# Editing an antibody Fv against superoxide dismutase

The target is superoxide dismutase from Alphaproteobacteria.

Target sequence: MKVFVIATRNPNKPAEDFAPLMDPEADYALKLYKDGFIREIYSRTDGKGALCVVESENESSALEKLSELPLAKAGLLSFEVYGTSAYRGMIRGI

Starting Fv, numbered sequentially along each chain: VH: QITLKESGPTLVKPTQTLTLTCTVSGFSADDYSVHWIRQPPGKALEWLGVIYSGYIKVYNAAFMSRLTITKDNSKNQVVLTMNNMDPVDTATYYCARRIKDDVALAYWGQGTLVTVSS VL: DIQMTQSPSSLSASVGDRVTITCKASQDISKNLAWYQQKPGKAPKLLIYDASKRATGVPDRFSGSGYGTDFTFTISSLQPEDIATYFCQQYSSSTLTFGQGTKLEIK

Structure prediction before any mutation:
């Protein structure tokens, strides 16, 4: 299942809380990409975080894995998740 | 050995706030999500919510206005807080942990009965 | 929220009978379904996950099948110790839901 994810940095935390975790965060996100969990990831143009697409069995398993990210473990990141299935309009008549 | 144990008051008056503590052993709440479930006497299980390893929380929409799940990893404790208790909230409350490689709930506490009465 | 509907709500059978309980999801949950056994005064026990996988130590007489919206739980030969209430539960969504339960009694 593709799960679409909006990651948002906690707006109530100072930049000094994020700074030491930014490189560990990037390293861990790269690991999740190489493992085939993160399929696409982008920085949001509003500067508030990231948008990614992950491959997971379900939304719950996606949240289990996303919660391992250094920023999430430090309480500095939150997620909105949207599980998806094949769009009917694209697969009808196949 | 993986264990979970619920503790807190067994009697609460209507409108009061319930606070229950789940003490976990044999694993860290930093590594595994912990769920809260309740069961009114003779009725179905109701999932209340979950706290993930990274403080991510998901609540049942029916309870989210009065429900809070927090944790203290230094004490290996996960805390349920439910405001504005009513007699219909009388139930056995469980905490639970998933199986290692899936989301299904393999490890449950013994449960604690909370009665809401005048 | 994804609604889980079990059938029947209660059932009585003899030792050695084949017992079948069904669970229907209000939307496609793939194979993201578990079955639990609960005896009176006890916490639920996980029997089946991923629709068809037996949890560790669960006897072979317990099985599950299904995909999408329609799921079946089977006890191939009912034993006296199988008196319990059985629940299905979906975990496809980030908000988990249980079926209303099926009470199983021995004649």
């Amino acid at each position: 299942m593709k799960v679409f994810v909006i990651a948002t940095r906690n707006p109530n935390k100072p930049a000094e809380d994020f700074a030491p975790l930014m490189d560990p965060e990037a390293d861990y996100a790269l690991k999740l990409y190489k493992d085939g969990f993160i399929r696409e990831i982008y920085s949001r143009t509003d500067g508030k975080g990231a948008l990614c697409v992950v491959e997971s069995e379900n939304e719950s398993s996606a949240l289990e894995k996303l919660s391992e990210l250094p920023l999430a473990k430090a309480g500095l990141l939150s997620f909105e998740v949207y599980g998806t299935s094949a769009y009917r309009g694209m697969i009808r008549g196949i | 050995q993986i264990t979970l144990k619920e503790s807190g008051p067994t009697l609460v008056k209507p409108t009061q706030t319930l606070t229950l503590t789940c003490t976990v052993s044999g694993f860290s709440a930093d590594d595994y999500s912990v769920h809260w479930i309740r069961q009114p006497p003779g009725k179905a299980l109701e999932w209340l919510g979950v706290i993930y390893s990274g403080y991510i929380k998901v609540y049942n929409a029916a309870f989210m206005s009065r429900l809070t799940i927090t944790k203290d990893n230094s004490k290996n404790q996960v805390v349920l807080t439910m405001n504005n208790m009513d007699p219909v909230d009388t139930a056995t409350y469980y905490c639970a942990r998933r199986i290692k490689d899936d989301v299904a709930l393999a490890y449950w506490g013994q449960g604690t009965l909370v009665t809401v009465s005048s | 929220d994804i609604q889980m509907t079990q059938s029947p709500s209660s059932l009585s059978a003899s030792v050695g009978d084949r017992v079948t309980i069904t669970c229907k999801a209000s939307q496609d949950i793939s194979k993201n379904l578990a079955w639990y056994q609960q005896k009176p005064g006890k916490a639920p026990k996980l029997l089946i996950y991923d629709a068809s996988k037996r949890a560790t130590g669960v006897p072979d007489r317990f099985s599950g099948s299904g995909y999408g919206t329609d799921f079946t739980f089977t006890i191939s030969s009912l034993q006296p110790e199988d008196i319990a209430t059985y629940f299905c539960q979906q975990y496809s969504s980030s908000t988990l839901t249980f079926g209303q339960g099926t009470k199983l009694e021995i004649k």

No experiment underlies the structures or binding outcomes here; all are computed predictions.

## Round 1

What does heavy-chain Tyr55Met + Arg98Phe do to the starting design, our first reference?

Result: Computed binding goes down sharply. Phe98 still rests against target Glu64 but cannot form arginine's salt bridge, a likely cost. Met55, like the tyrosine, only grazes target Ala72 and Lys73, and heavy-chain Asp30 loses its backbone hydrogen bond to that lysine.

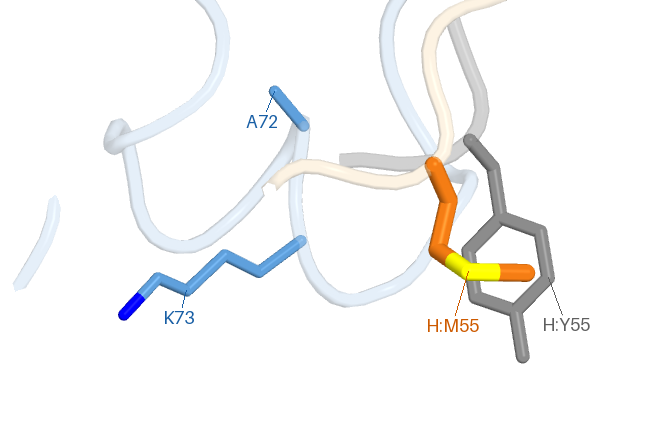
Heavy-chain Tyr55Met beside target Ala72 and Lys73, with the old side chain gray, the new one orange and target residues blue. In every panel, a dashed line is a polar contact in that particular model; the text goes by what most predictions agree on, which may be fewer bonds.

## Round 2

How does heavy-chain Tyr52Thr + Ser53Tyr fare in CDR-H2?

Result: The pair is predicted to diminish binding greatly. In the reference, Tyr52 lies across target Leu63, Glu64 and Ser67, while Ser53 makes little contact. Threonine may be too small to cover that helix, but the variant has no reliable pose to inspect.

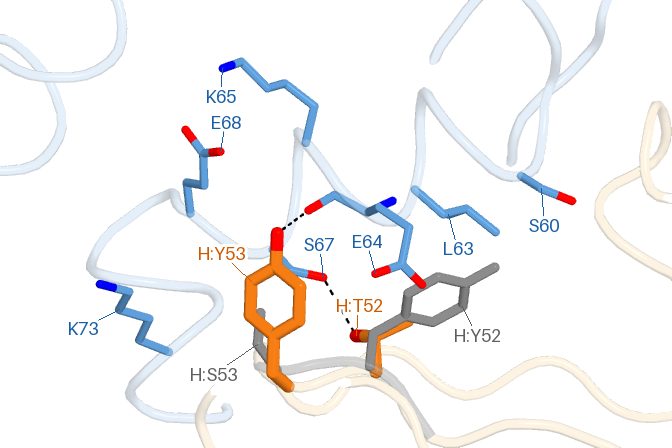
Heavy-chain Tyr52Thr + Ser53Tyr with target Leu63, Glu64 and Ser67.

## Round 3

What about heavy-chain Asp30Thr + light-chain Ser94Lys?

Result: Computed binding holds about level, and the reference stays. Position 30 keeps its hydrogen bond to target Lys73, as does position 94 to target Glu59. Both bonds use the binder's backbone, which may explain why the new side chains are tolerated.

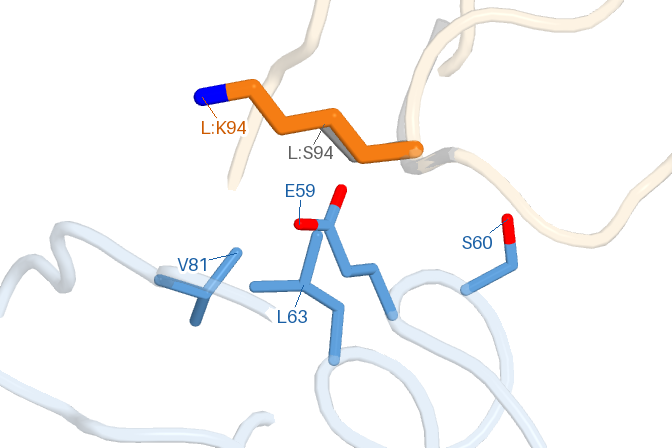
Light-chain Ser94Lys near target Glu59 and Val81.

## Round 4

Which way does heavy-chain Tyr52Asp + Tyr55Trp move the prediction?

Result: Computed binding goes far down. The complex cannot be modelled with confidence, so the new contacts are unknown. Plausibly, aspartate both gives up the packing of the Tyr52 ring and brings a negative charge toward target Glu64.

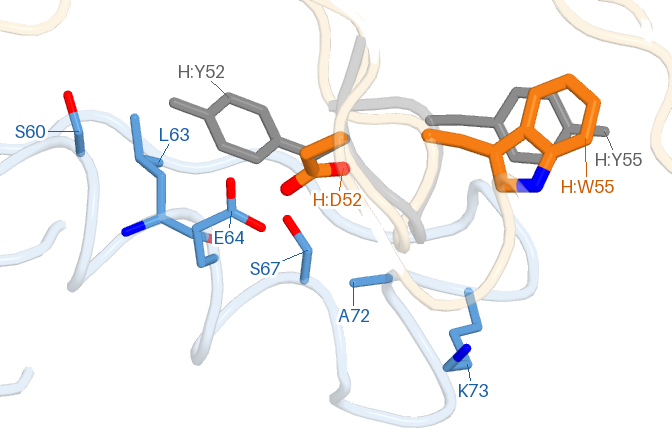
Heavy-chain Tyr52Asp + Tyr55Trp laid onto the reference pose, near target Glu64, Ser67 and Lys73.

## Round 5

What follows from light-chain Ser92Tyr + Leu96Arg in CDR-L3?

Result: Computed binding goes up, and this becomes the reference. Tyr92 keeps the backbone-to-backbone hydrogen bond with target Glu59 and adds packing against target Met1. Arg96, like leucine, only brushes target Ser60, which gains a hydrogen bond from the light-chain Tyr91 backbone. Both new contacts could help, and neither edit can take sole credit.

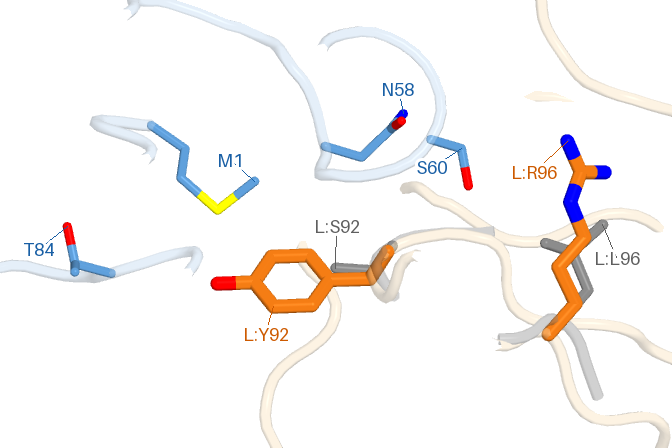
Light-chain Ser92Tyr + Leu96Arg with target Met1, Asn58 and Ser60.

## Round 6

What would you expect from heavy-chain Ser53Glu + Val58Tyr?

Result: These edits are predicted to diminish binding severely. Tyr58 packs against target Leu63, which valine hardly reaches, but Glu53 sits near target Glu64, where like charges probably repel. Three backbone hydrogen bonds are also lost: heavy-chain Asp30 to target Lys73, and light-chain Tyr91 and Ser93 to target Ser60.

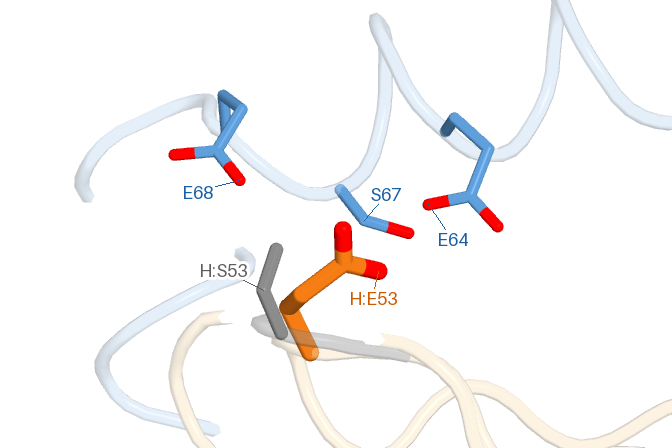
Heavy-chain Ser53Glu beside target Glu64, Ser67 and Glu68.

## Round 7

How does heavy-chain Asp30Glu + Ser53Leu compare with the reference?

Result: Computed binding is essentially unchanged, and neither edit is kept. Glu30 loses the backbone bond to target Lys73 and finds no stable partner. Leu53 skims target Glu64, Ser67 and Glu68, suggesting that this position has room for a larger, uncharged side chain.

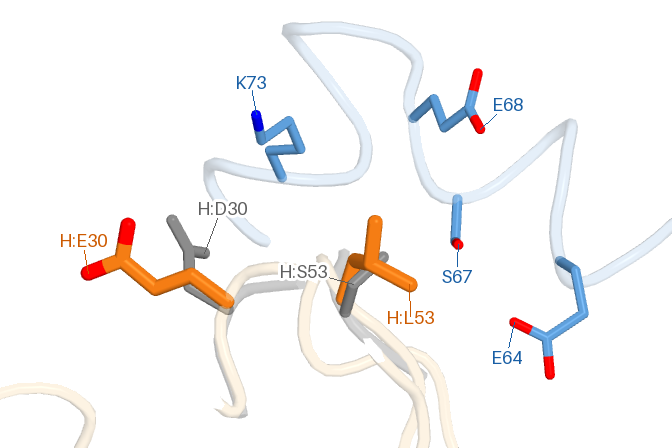
Heavy-chain Asp30Glu + Ser53Leu with target Glu64, Ser67, Glu68 and Lys73.

## Round 8

What happens with heavy-chain Asp30Trp + Val103Asn?

Result: Computed binding goes down steeply. Trp30 packs against target Lys73 in place of the backbone bond. In CDR-H3, Val103 packs against target Ser60 and Ser61; asparagine keeps the first contact and hydrogen-bonds to the second. Light-chain Tyr92 and Arg96 gain contacts too, so the contacts alone do not explain the loss.

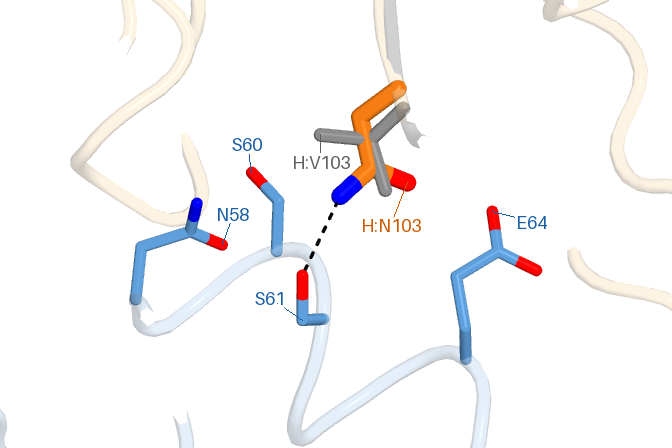
Heavy-chain Val103Asn beside target Ser60 and Ser61.

## Round 9

And heavy-chain Gly54Ser + Val103Asn?

Result: This pair is predicted to diminish binding greatly. Gly54 bonds backbone to backbone with target Ser67; Ser54 hydrogen-bonds to that residue and presses against it and target Ala72, while heavy-chain Tyr52 loses its packing on Ser67. Asn103 behaves as before. Burying its polar amide may be costly in both rounds, though that edit is never tested alone.

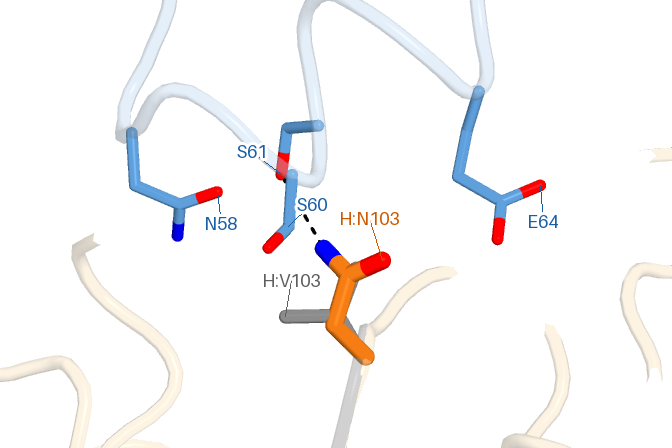
Heavy-chain Val103Asn among target Asn58, Ser60, Ser61 and Glu64.

## Round 10

Where does heavy-chain Tyr55Trp + light-chain Ser94Lys lead?

Result: The combination is predicted to boost binding and becomes the reference. Tyr55 packs against target Lys73 and Gly75 in the outgoing reference; Trp55 keeps Gly75, and heavy-chain Asp31 gains a salt bridge to Lys73. Lys94 retains the backbone bond to target Glu59. Since Ser94Lys belongs to a neutral pair in round 3, tryptophan seems the likelier contributor, although the background differs.

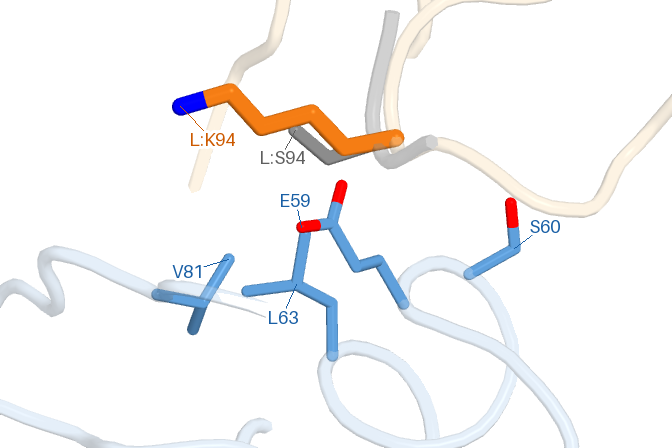
Light-chain Ser94Lys with target Glu59, Leu63 and Val81.

## Round 11

What comes of heavy-chain Ser33Thr + light-chain Lys94Arg?

Result: Computed binding goes down. Thr33 keeps serine's hydrogen bond to target Glu64 and adds packing. Arg94 keeps the backbone bond to target Glu59, adding a salt bridge there and a hydrogen bond to the target Val81 backbone. Heavy-chain Trp55 also gains packing. These apparent gains leave the decline unexplained.

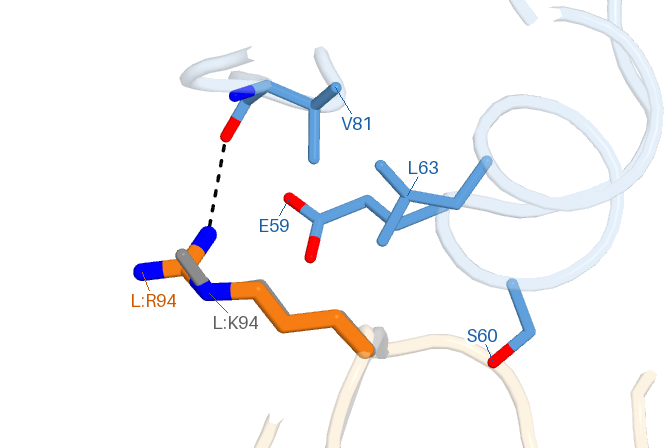
Light-chain Lys94Arg near target Glu59 and Val81.

## Round 12

How does the design respond to heavy-chain Arg98Asn + Val103Ser?

Result: Computed binding goes down by a wide margin. Asn98 offers target Glu64 only a hydrogen bond in place of packing and a salt bridge, and Ser103 scarcely reaches target Ser60 and Ser61. Together with rounds 1, 8 and 9, this suggests that CDR-H3 needs both its positive charge and its nonpolar contact.

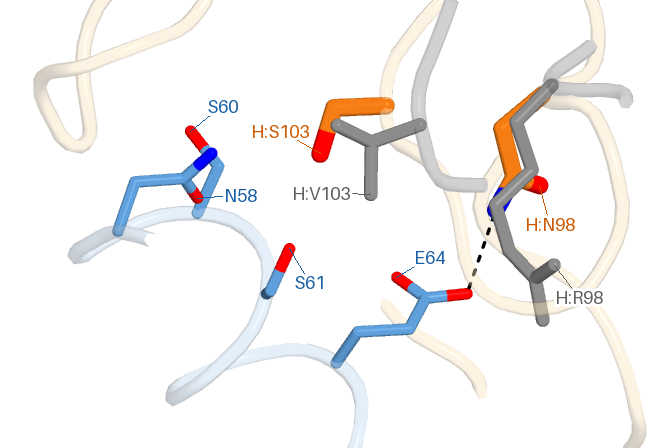
Heavy-chain Arg98Asn + Val103Ser facing target Ser60, Ser61 and Glu64.

## Round 13

What is your guess for heavy-chain Asp30Thr + Ile56Val?

Result: Computed binding goes up, giving a new reference. Thr30 loses the backbone bond to target Lys73, and Val56, one carbon shorter than isoleucine, leaves target Ser67 while staying against target Phe79. Meanwhile, heavy-chain Trp55 gains packing against target Asn10, Pro11 and Leu77. A smaller neighbour may let the indole settle, but the two edits' effects are not separated.

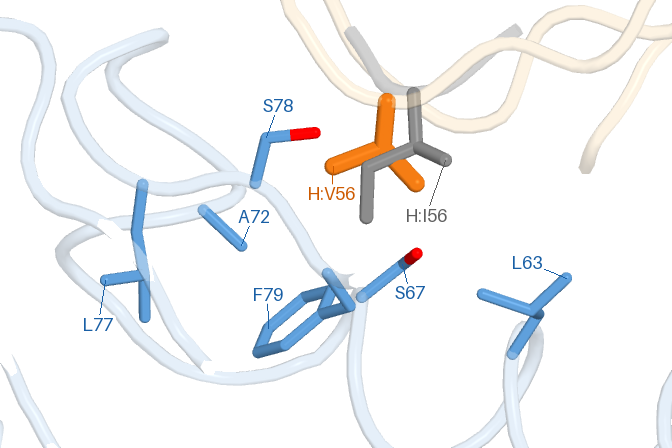
Heavy-chain Ile56Val with target Ser67, Leu77 and Phe79.

## Round 14

What does heavy-chain Tyr52His + light-chain Asn32Pro bring?

Result: The edits are predicted to diminish binding sharply. His52 preserves tyrosine's packing partners and adds a hydrogen bond to target Glu64. Pro32 still touches target Asn58 but, lacking an amide side chain, loses the hydrogen bonds to it and to the target Glu57 backbone. Heavy-chain Asp102 and light-chain Asp50 now lie near Glu57, so repulsion may compound the lost bonds.

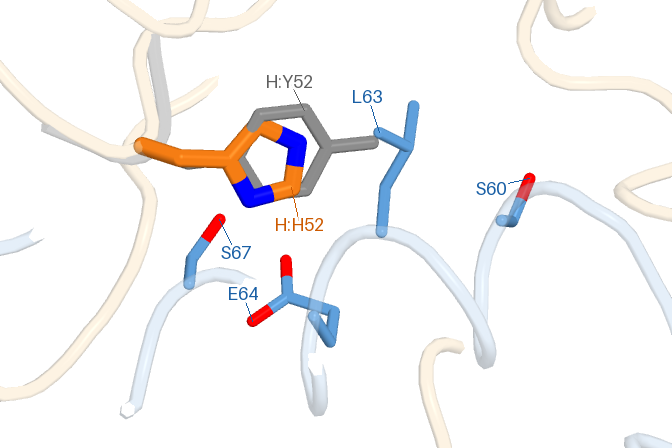
Heavy-chain Tyr52His beside target Leu63, Glu64 and Ser67.

## Round 15

How does heavy-chain Trp55Tyr + light-chain Tyr92Arg turn out?

Result: Computed binding goes down. Trp55 spans target Arg9 to Pro11 and Gly75 to Ser78; tyrosine packs only against target Lys73 and Gly75, with a backbone bond to Ala72 replacing one to Ser78. Arg92 keeps the contacts with target Met1 and Glu59. The heavy-chain Asp31 salt bridge and light-chain Asn32 hydrogen bonds also vanish, so the smaller ring may be only part of the cause.

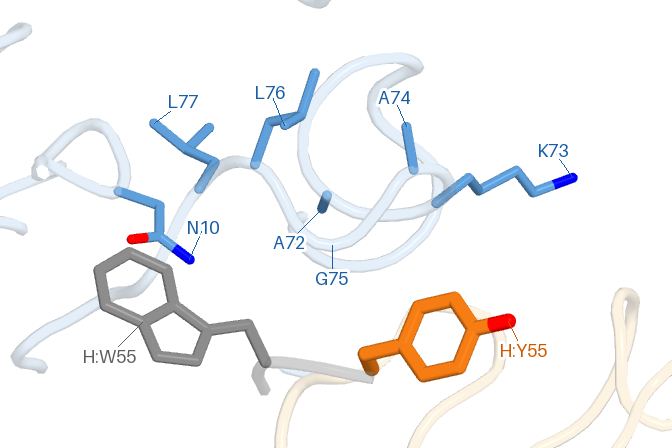
Heavy-chain Trp55Tyr near target Asn10, Ala72, Lys73 and Gly75.

## What does this target want from a binder?

The best design comes from round 13, with computed binding far above the start. It carries heavy-chain Asp30Thr + Tyr55Trp + Ile56Val and light-chain Ser92Tyr + Ser94Lys + Leu96Arg.

Final sequence: VH: QITLKESGPTLVKPTQTLTLTCTVSGFSATDYSVHWIRQPPGKALEWLGVIYSGWVKVYNAAFMSRLTITKDNSKNQVVLTMNNMDPVDTATYYCARRIKDDVALAYWGQGTLVTVSS VL: DIQMTQSPSSLSASVGDRVTITCKASQDISKNLAWYQQKPGKAPKLLIYDASKRATGVPDRFSGSGYGTDFTFTISSLQPEDIATYFCQQYYSKTRTFGQGTKLEIK

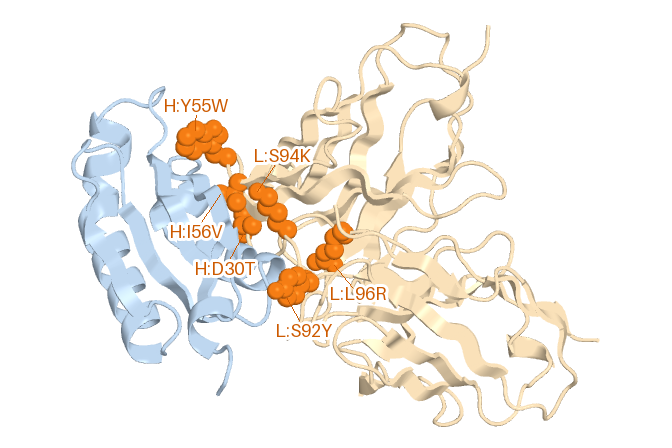
The final complex, with the target pale blue, the binder pale orange and side chains that differ from the start as orange spheres.

Around target Glu64, the predictions favor a positive charge at heavy-chain 98, a small hydroxyl at heavy-chain 33 and an aromatic ring at heavy-chain 52. They also favor compact nonpolar residues at heavy-chain 103, over target Ser60 and Ser61, and at heavy-chain 56, against target Phe79. The broad ring of heavy-chain Trp55 covers the patch around target Pro11 and Leu77, while heavy-chain Asp31 pairs with target Lys73.

Along target Glu57 to Ser60, the predictions favor hydrogen bonds from light-chain Asn32 and the backbone of light-chain 91 to 94, with Tyr92 resting against target Met1.

They argue against placing acidic side chains near target Glu57 or Glu64, removing the charge at heavy-chain 98, or making heavy-chain 103 polar. Because the edits come in pairs, each preference is an inference, and extra contacts alone do not guarantee better computed binding.